Scientist: A lone phenylalanine stands out among the mostly polar and charged residues of this site. The target is an HTH cro/C1-type domain-containing protein, and the binder is an antibody Fv.

Target: MAKMKIKIDNNIRRLRFDHNEMTQQALAKKVGASRQTINNVESGKYYPSLELAFLIAEALGSNIEEVFTHEKDKVEQ

Starting binder: VH: QVQLVQSGAEVKKPGSSVKVSCKASGYTFTSHLMSWVRQAPGQGLEWIGGIDPATGRANYNAKFQGRVTITVDKSTTTAYMELSSLRSEDTAVYFCARRYKVGDMRLMDVWGQGTTVTVSS VL: DIQMTQSPSSLSASVGDRVTITCKASQSIDDYLAWYQQKPGKAPKFLIYAASILASGVPDRFSGSGSGTDFTLTISSLQPEDFATYFCQQLWIGPFTFGQGTKLEIK

Modelled complex:
Amino acid sequence: MAKMKIKIDNNIRRLRFDHNEMTQQALAKKVGASRQTINNVESGKYYPSLELAFLIAEALGSNIEEVFTHEKDKVEQ
Amino acid sequence: QVQLVQSGAEVKKPGSSVKVSCKASGYTFTSHLMSWVRQAPGQGLEWIGGIDPATGRANYNAKFQGRVTITVDKSTTTAYMELSSLRSEDTAVYFCARRYKVGDMRLMDVWGQGTTVTVSS
Amino acid sequence: DIQMTQSPSSLSASVGDRVTITCKASQSIDDYLAWYQQKPGKAPKFLIYAASILASGVPDRFSGSGSGTDFTLTISSLQPEDFATYFCQQLWIGPFTFGQGTKLEIK
Repeated sequence: MAKMKIKIDNNIRRLRFDHNEMTQQALAKKVGASRQTINNVESGKYYPSLELAFLIAEALGSNIEEVFTHEKDKVEQ
Repeated sequence: QVQLVQSGAEVKKPGSSVKVSCKASGYTFTSHLMSWVRQAPGQGLEWIGGIDPATGRANYNAKFQGRVTITVDKSTTTAYMELSSLRSEDTAVYFCARRYKVGDMRLMDVWGQGTTVTVSS
Repeated sequence: DIQMTQSPSSLSASVGDRVTITCKASQSIDDYLAWYQQKPGKAPKFLIYAASILASGVPDRFSGSGSGTDFTLTISSLQPEDFATYFCQQLWIGPFTFGQGTKLEIK
């Protein structure tokens, strides 16, 4: 069933930039993924598993909804 | 050809402010970050901060937090660095440098010519 | 902040010499290290990124090595145009700090 489909955006690059510019490599190591996986998630080529999404949010010191969004009203800047 | 052209030399009194400009050309302005670095006479290089022109968000070396503001004007492809409450120890050459932002490639590959700021009473 | 310590602070050498400059980080930066060359009155010129990858147009007498905390820039056969000041920079986490510099002078 693919009747209900949403586009998921993310704030990973912004959160890394705002938090001392953590590298994709450092984030990847923290969550047990490859740097290429983190790059693909950040660029929107790949949606992470729920587990990976929570690990990314934890590594960025953020709530999962701060990291991953699908609502335009969360874009204030 | 990628170029960063900075504004001219400035002589300032202590307590005043200076705003240095950096005009970018030869590339898509929002495809890279812009960084600011200074060098006091006979001294090493010091990273001041940077900005993402696509979002307008800046980050700063904590040493300068509260005295420095980095901005961009996308319509003129120009970055600005303003330093306030100037002291004699702020006398330096101020450089802009573009920096890669895609992935983890972070090198500062193109530099402006530098802007000499002299702070004297 | 990550401190970058270069040694030596200055070095005298002759054309044709092999020269080694070191850079030590206060904590691991993997290979996120760049080297720059700066001549008087000029902006720095980037030479090496990712500790060991030469920038386009940089002569192959320049090489870089290291990972973690200890890094080396080597010039295998010094040329007259290589007399300059050399800086390392860590690019692992902000603030992106530079080493103090190494001035390479003609003997």

How does the antibody sit on it?

Colleague: Every structure and change in binding here comes from computation, not experiment. Numbering is sequential along each chain, with H: for heavy, L: for light and no prefix for the target. That phenylalanine, Phe17, lies on a helix against H:Leu33, H:Arg57 and H:Asn59. Both chains meet the following loop, Asn20 to Thr23, and reach the next helix around Gln25.

Scientist: What does H:Leu33Pro do in CDR-H1?

Colleague: It makes a better predicted binder and becomes the incumbent, the design to beat. The leucine rests against Phe17, whereas the proline has no consistent contact in this model. Hydrogen bonds from H:Asn59 to Glu21 and from H:Arg106 to the Met22 backbone also go. H:Arg106 no longer sits near the positive Arg16, which might ease repulsion, but the contacts don't clearly explain the gain.

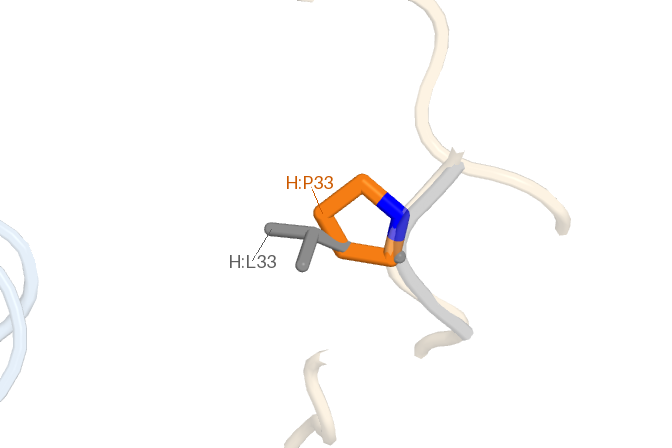
H:Leu33Pro, with the old binder laid onto the new pose, the old side chain gray and the new one orange; target residues, blue in close-ups, are too distant to appear here. Only one of the repeated predictions is pictured each time, with dashes for its possible hydrogen bonds; a bond that most other predictions lack is treated as absent in the text.

Scientist: And H:Arg99Gly together with H:Arg106Ile, in CDR-H3?

Colleague: That variant is expected to be a far weaker binder, so the incumbent stays. H:Arg99 forms a salt bridge with Glu21, while H:Arg106 lies against that glutamate and hydrogen-bonds to its backbone. Neither replacement has a side chain able to donate such bonds, and neither keeps a stable contact. Losing this hold on the loop probably hurts, though the pair can't tell us each swap's share.

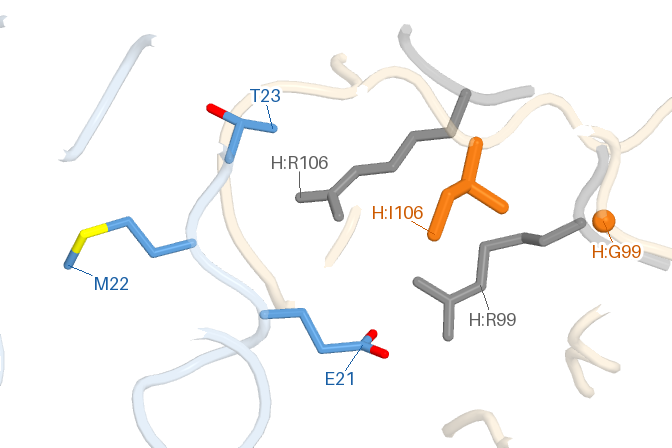
H:Arg99Gly and H:Arg106Ile beside the target's Glu21, Met22 and Thr23.

Scientist: What about H:Met105Tyr, in the same CDR?

Colleague: It is predicted to boost binding and is carried forward. Neither residue touches the target steadily, but H:Asn59 regains its hydrogen bond to Glu21. The tyrosine may help shape CDR-H3, although no direct contact accounts for the result.

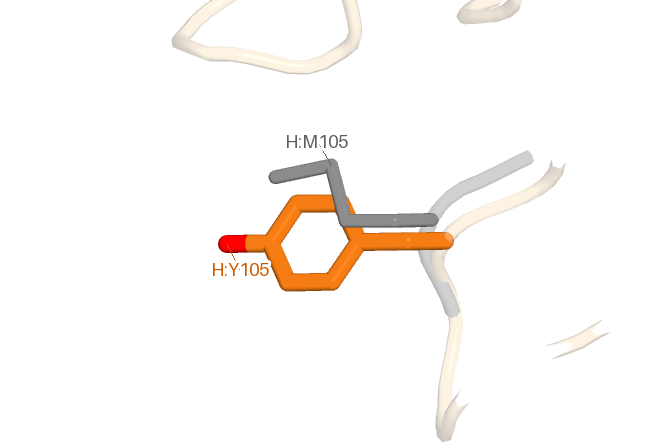
H:Met105Tyr, with no target residue near enough to draw.

Scientist: How does H:Arg106Tyr fare next door?

Colleague: It is a poorer predicted binder and is dropped. The arginine lies along Glu21 and Thr23 and bonds to the Glu21 backbone. Tyrosine instead hydrogen-bonds to Arg13, and the bond from H:Asn59 to Glu21 disappears. I infer that arginine's long, flexible reach to the loop outweighs the cost of sitting near Arg16.

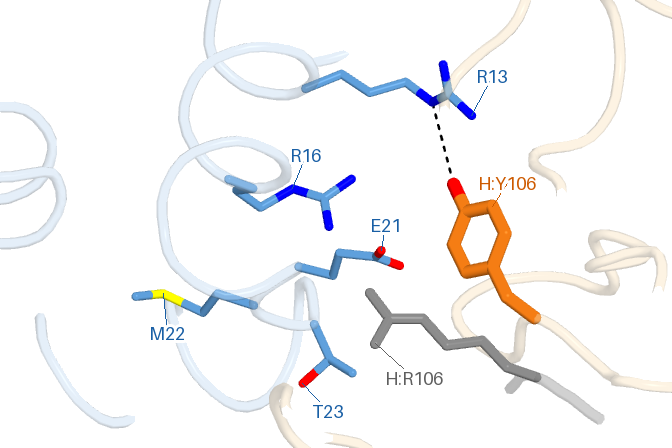
H:Arg106Tyr with the target's Arg13, Arg16, Glu21, Met22 and Thr23.

Scientist: Suppose H:Arg57Tyr in CDR-H2 comes with L:Trp92Leu in CDR-L3.

Colleague: Together they are predicted to be helpful, and both join the incumbent. H:Arg57 has a salt bridge with Asp18 but lies close to the positive Arg14. Tyrosine gives up both, rests against Phe17 and Asp18, and hydrogen-bonds to the Asp18 backbone. L:Leu92 loses the tryptophan's contact with Lys29, keeps Gln25 and Ala26, and adds to its backbone's hydrogen bonding with Thr23. Nearby packing shifts too, with H:Pro33 now meeting Phe17. Less repulsion or a neater fit could explain the gain, but neither swap can claim it alone.

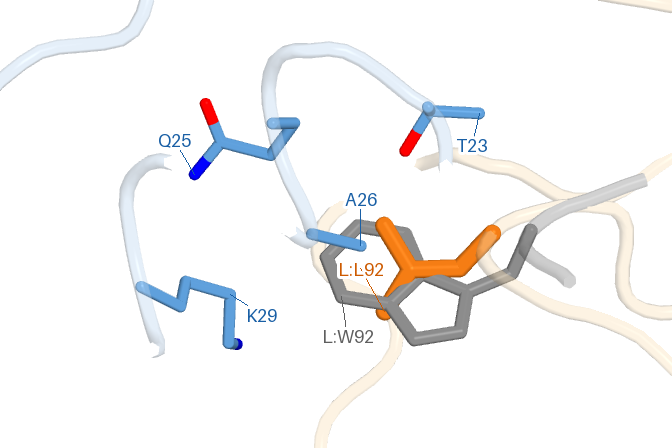
L:Trp92Leu with the target's Thr23, Gln25, Ala26 and Lys29.

Scientist: What if H:Tyr57Arg restores that arginine, alongside H:Arg99Ala?

Colleague: Predicted binding is about the same, and neither is kept. H:Arg57 recovers its salt bridge with Asp18 and its closeness to Arg14, while the alanine forfeits the salt bridge with Glu21. Either the effects cancel or both are small.

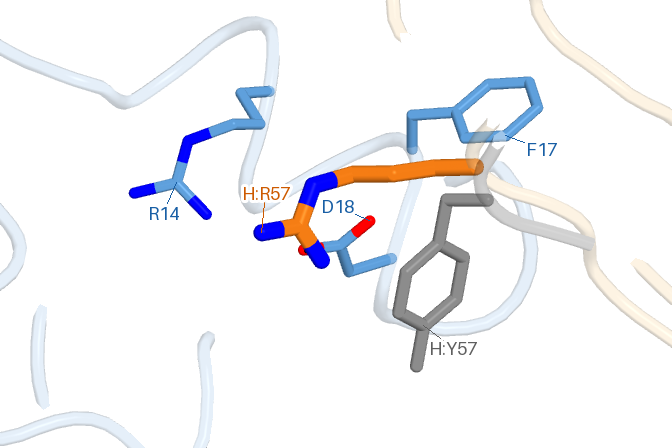
H:Tyr57Arg beside the target's Arg14, Phe17 and Asp18.

Scientist: What comes of H:Ile51Val in CDR-H2?

Colleague: It is predicted to be harmless, with no gain, so isoleucine stays. Both side chains only graze Phe17, which may be why trimming a carbon matters so little.

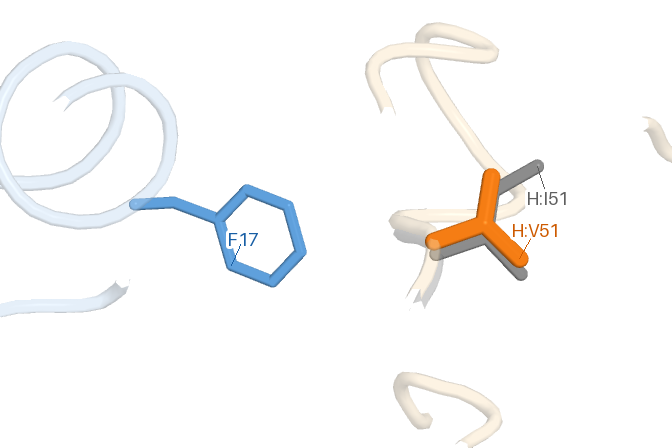
H:Ile51Val near the target's Phe17.

Scientist: And L:Leu92Thr on the light chain?

Colleague: That swap is predicted to diminish binding and is set aside. Threonine preserves the backbone's bonds to Thr23 and adds a side-chain hydrogen bond there. However, it lacks leucine's contact with Gln25 and Ala26, and L:Ile93 also leaves Ala26. Covering that helix surface with a nonpolar side chain seems worth more than the added polar bond.

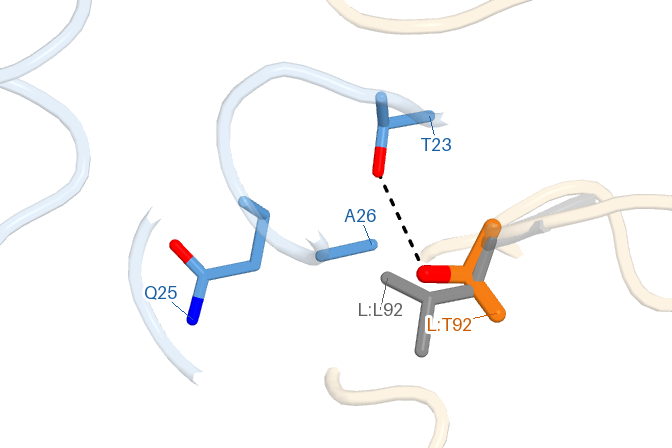
L:Leu92Thr with the target's Thr23, Gln25 and Ala26.

Scientist: What does H:Arg99Thr do by itself?

Colleague: It is an equally good predicted binder, more or less, and the incumbent holds. The Glu21 salt bridge goes, as does the bond from H:Arg106 to the Glu21 backbone. Meanwhile H:Trp47 comes against Glu21, and H:Asn59 bonds to the Asn20 backbone. The salt bridge looks dispensable, perhaps because neighbours compensate, or because pairing the charges barely repays stripping away their water.

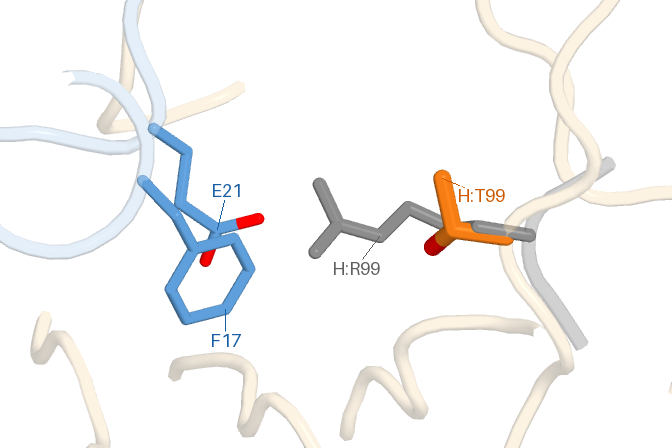
H:Arg99Thr with the target's Phe17 and Glu21.

Scientist: How about L:Leu92Gly?

Colleague: A much poorer predicted binder results, so leucine remains. Glycine only brushes Glu21 and Thr23. Contact with Gln25 and Ala26 is lost, and so are the backbone bonds to Thr23 that threonine preserves. Heavy-chain contacts rearrange as well, and a new salt bridge from H:Asp52 to Arg13 brings no rescue. A side chain here probably both covers the helix and steadies the binder's backbone.

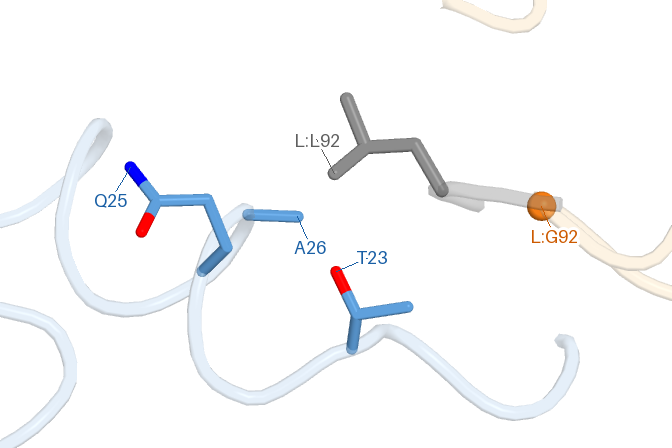
L:Leu92Gly with the target's Thr23, Gln25 and Ala26.

Scientist: What happens with L:Tyr32Ile in CDR-L1?

Colleague: It is predicted to be very harmful and is not taken up. The tyrosine lies against Thr23 and Gln25, and a shorter, branched side chain may be unable to replace its broad ring. That is tentative, because the variant has no reliably modelled position on the target from which to read contacts.

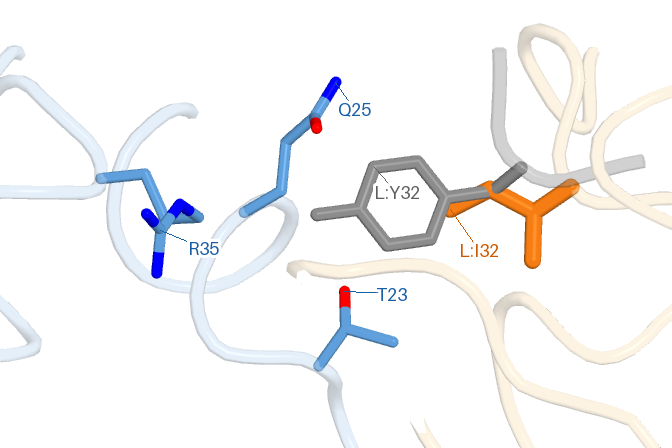
L:Tyr32Ile with the target's Thr23, Gln25 and Arg35.

Scientist: And L:Gly94Ser in CDR-L3?

Colleague: This variant is expected to be a much weaker binder, so glycine is retained. Serine keeps the backbone-to-backbone bond with Asn20 and even adds packing and hydrogen bonding there, while H:Asn59 loses its bond to the Phe17 backbone. Those changes hardly explain so large a drop. Glycine may allow a backbone shape that is strained with serine.

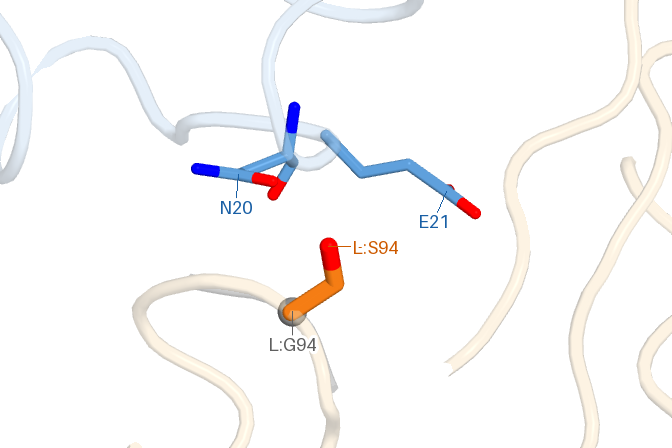
L:Gly94Ser beside the target's Asn20 and Glu21.

Scientist: Where does H:Arg99Ser land?

Colleague: It is predicted to leave binding about level, so the incumbent is unchanged. As with threonine, Glu21 loses its salt bridge and its backbone bond from H:Arg106, while H:Asn59 picks up the Asn20 backbone. H:Tyr57 also releases the Asp18 backbone. Again, the charge of H:Arg99 appears optional.

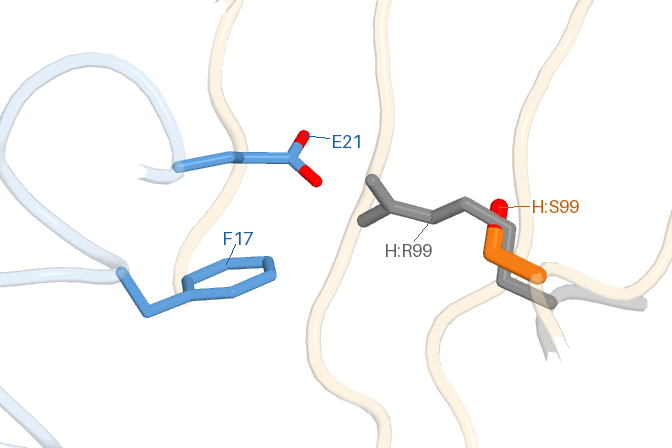
H:Arg99Ser with the target's Phe17 and Glu21.

Scientist: What about pairing H:Arg99Gln with L:Leu92Phe?

Colleague: The pair is predicted to be harmless but no improvement, and neither is adopted. Glutamine replaces the Glu21 salt bridge with a hydrogen bond. Phenylalanine, like leucine, covers Gln25 and Ala26 and keeps the backbone bonds to Thr23. That fits a preference for a sizeable nonpolar residue there, though paired swaps can mask each other.

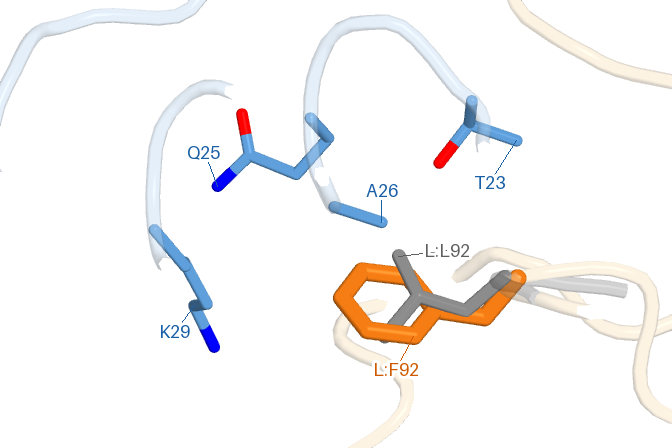
L:Leu92Phe with the target's Thr23, Gln25, Ala26 and Lys29.

Scientist: And H:Asp52Asn in CDR-H2?

Colleague: It is expected to bind about as well, and aspartate stays. Both similarly shaped residues rest against Phe17, a contact that seems not to need the charge. Elsewhere H:Thr55 meets Arg14, and H:Tyr57 comes off Phe17.

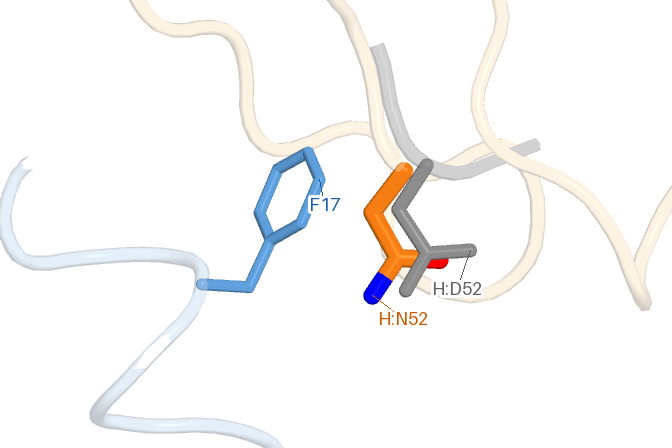
H:Asp52Asn beside the target's Phe17.

Scientist: Which design comes out best overall?

Colleague: The one carrying H:Leu33Pro, H:Arg57Tyr, H:Met105Tyr and L:Trp92Leu. It is a far better predicted binder than the start, and its interface is modelled with confidence.

Final binder: VH: QVQLVQSGAEVKKPGSSVKVSCKASGYTFTSHPMSWVRQAPGQGLEWIGGIDPATGYANYNAKFQGRVTITVDKSTTTAYMELSSLRSEDTAVYFCARRYKVGDYRLMDVWGQGTTVTVSS VL: DIQMTQSPSSLSASVGDRVTITCKASQSIDDYLAWYQQKPGKAPKFLIYAASILASGVPDRFSGSGSGTDFTLTISSLQPEDFATYFCQQLLIGPFTFGQGTKLEIK

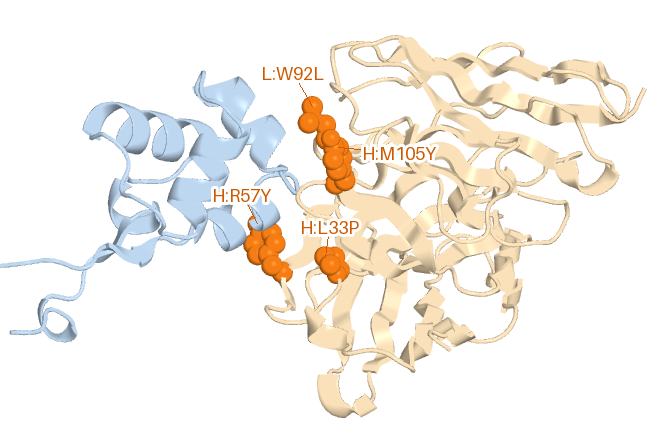
The whole final complex, with the target pale blue, the binder pale orange and the side chains that differ from the start as orange spheres.

Scientist: So what does this target want from a binder?

Colleague: The predictions favor a close fit along the Asn20 to Thr23 loop and the helix after it. On the light chain, that means the ring of L:Tyr32 against Thr23 and Gln25, and L:Gly94 bonding backbone to backbone with Asn20. L:92 wants leucine, or probably phenylalanine, covering Gln25 and Ala26 while its backbone bonds to Thr23.

On the heavy chain, they favor H:Arg106 reaching the loop, along with H:Pro33 and H:Tyr105, whose benefits may be indirect. Phe17 is cradled by H:Pro33, H:Asp52 and H:Tyr57, though asparagine serves at H:52 and arginine may serve at H:57. H:Asn59, H:Asp104 and L:Asp30 supply polar contacts, but no variant tests them. H:99 accepts small polar residues despite the lost salt bridge.

The swaps to avoid, going by the predictions, are threonine or glycine at L:92, isoleucine at L:32, serine at L:94, tyrosine at H:106, and the pairing of H:Arg99Gly with H:Arg106Ile. A new hydrogen bond appears to be a poor trade here when it costs existing packing or backbone bonds.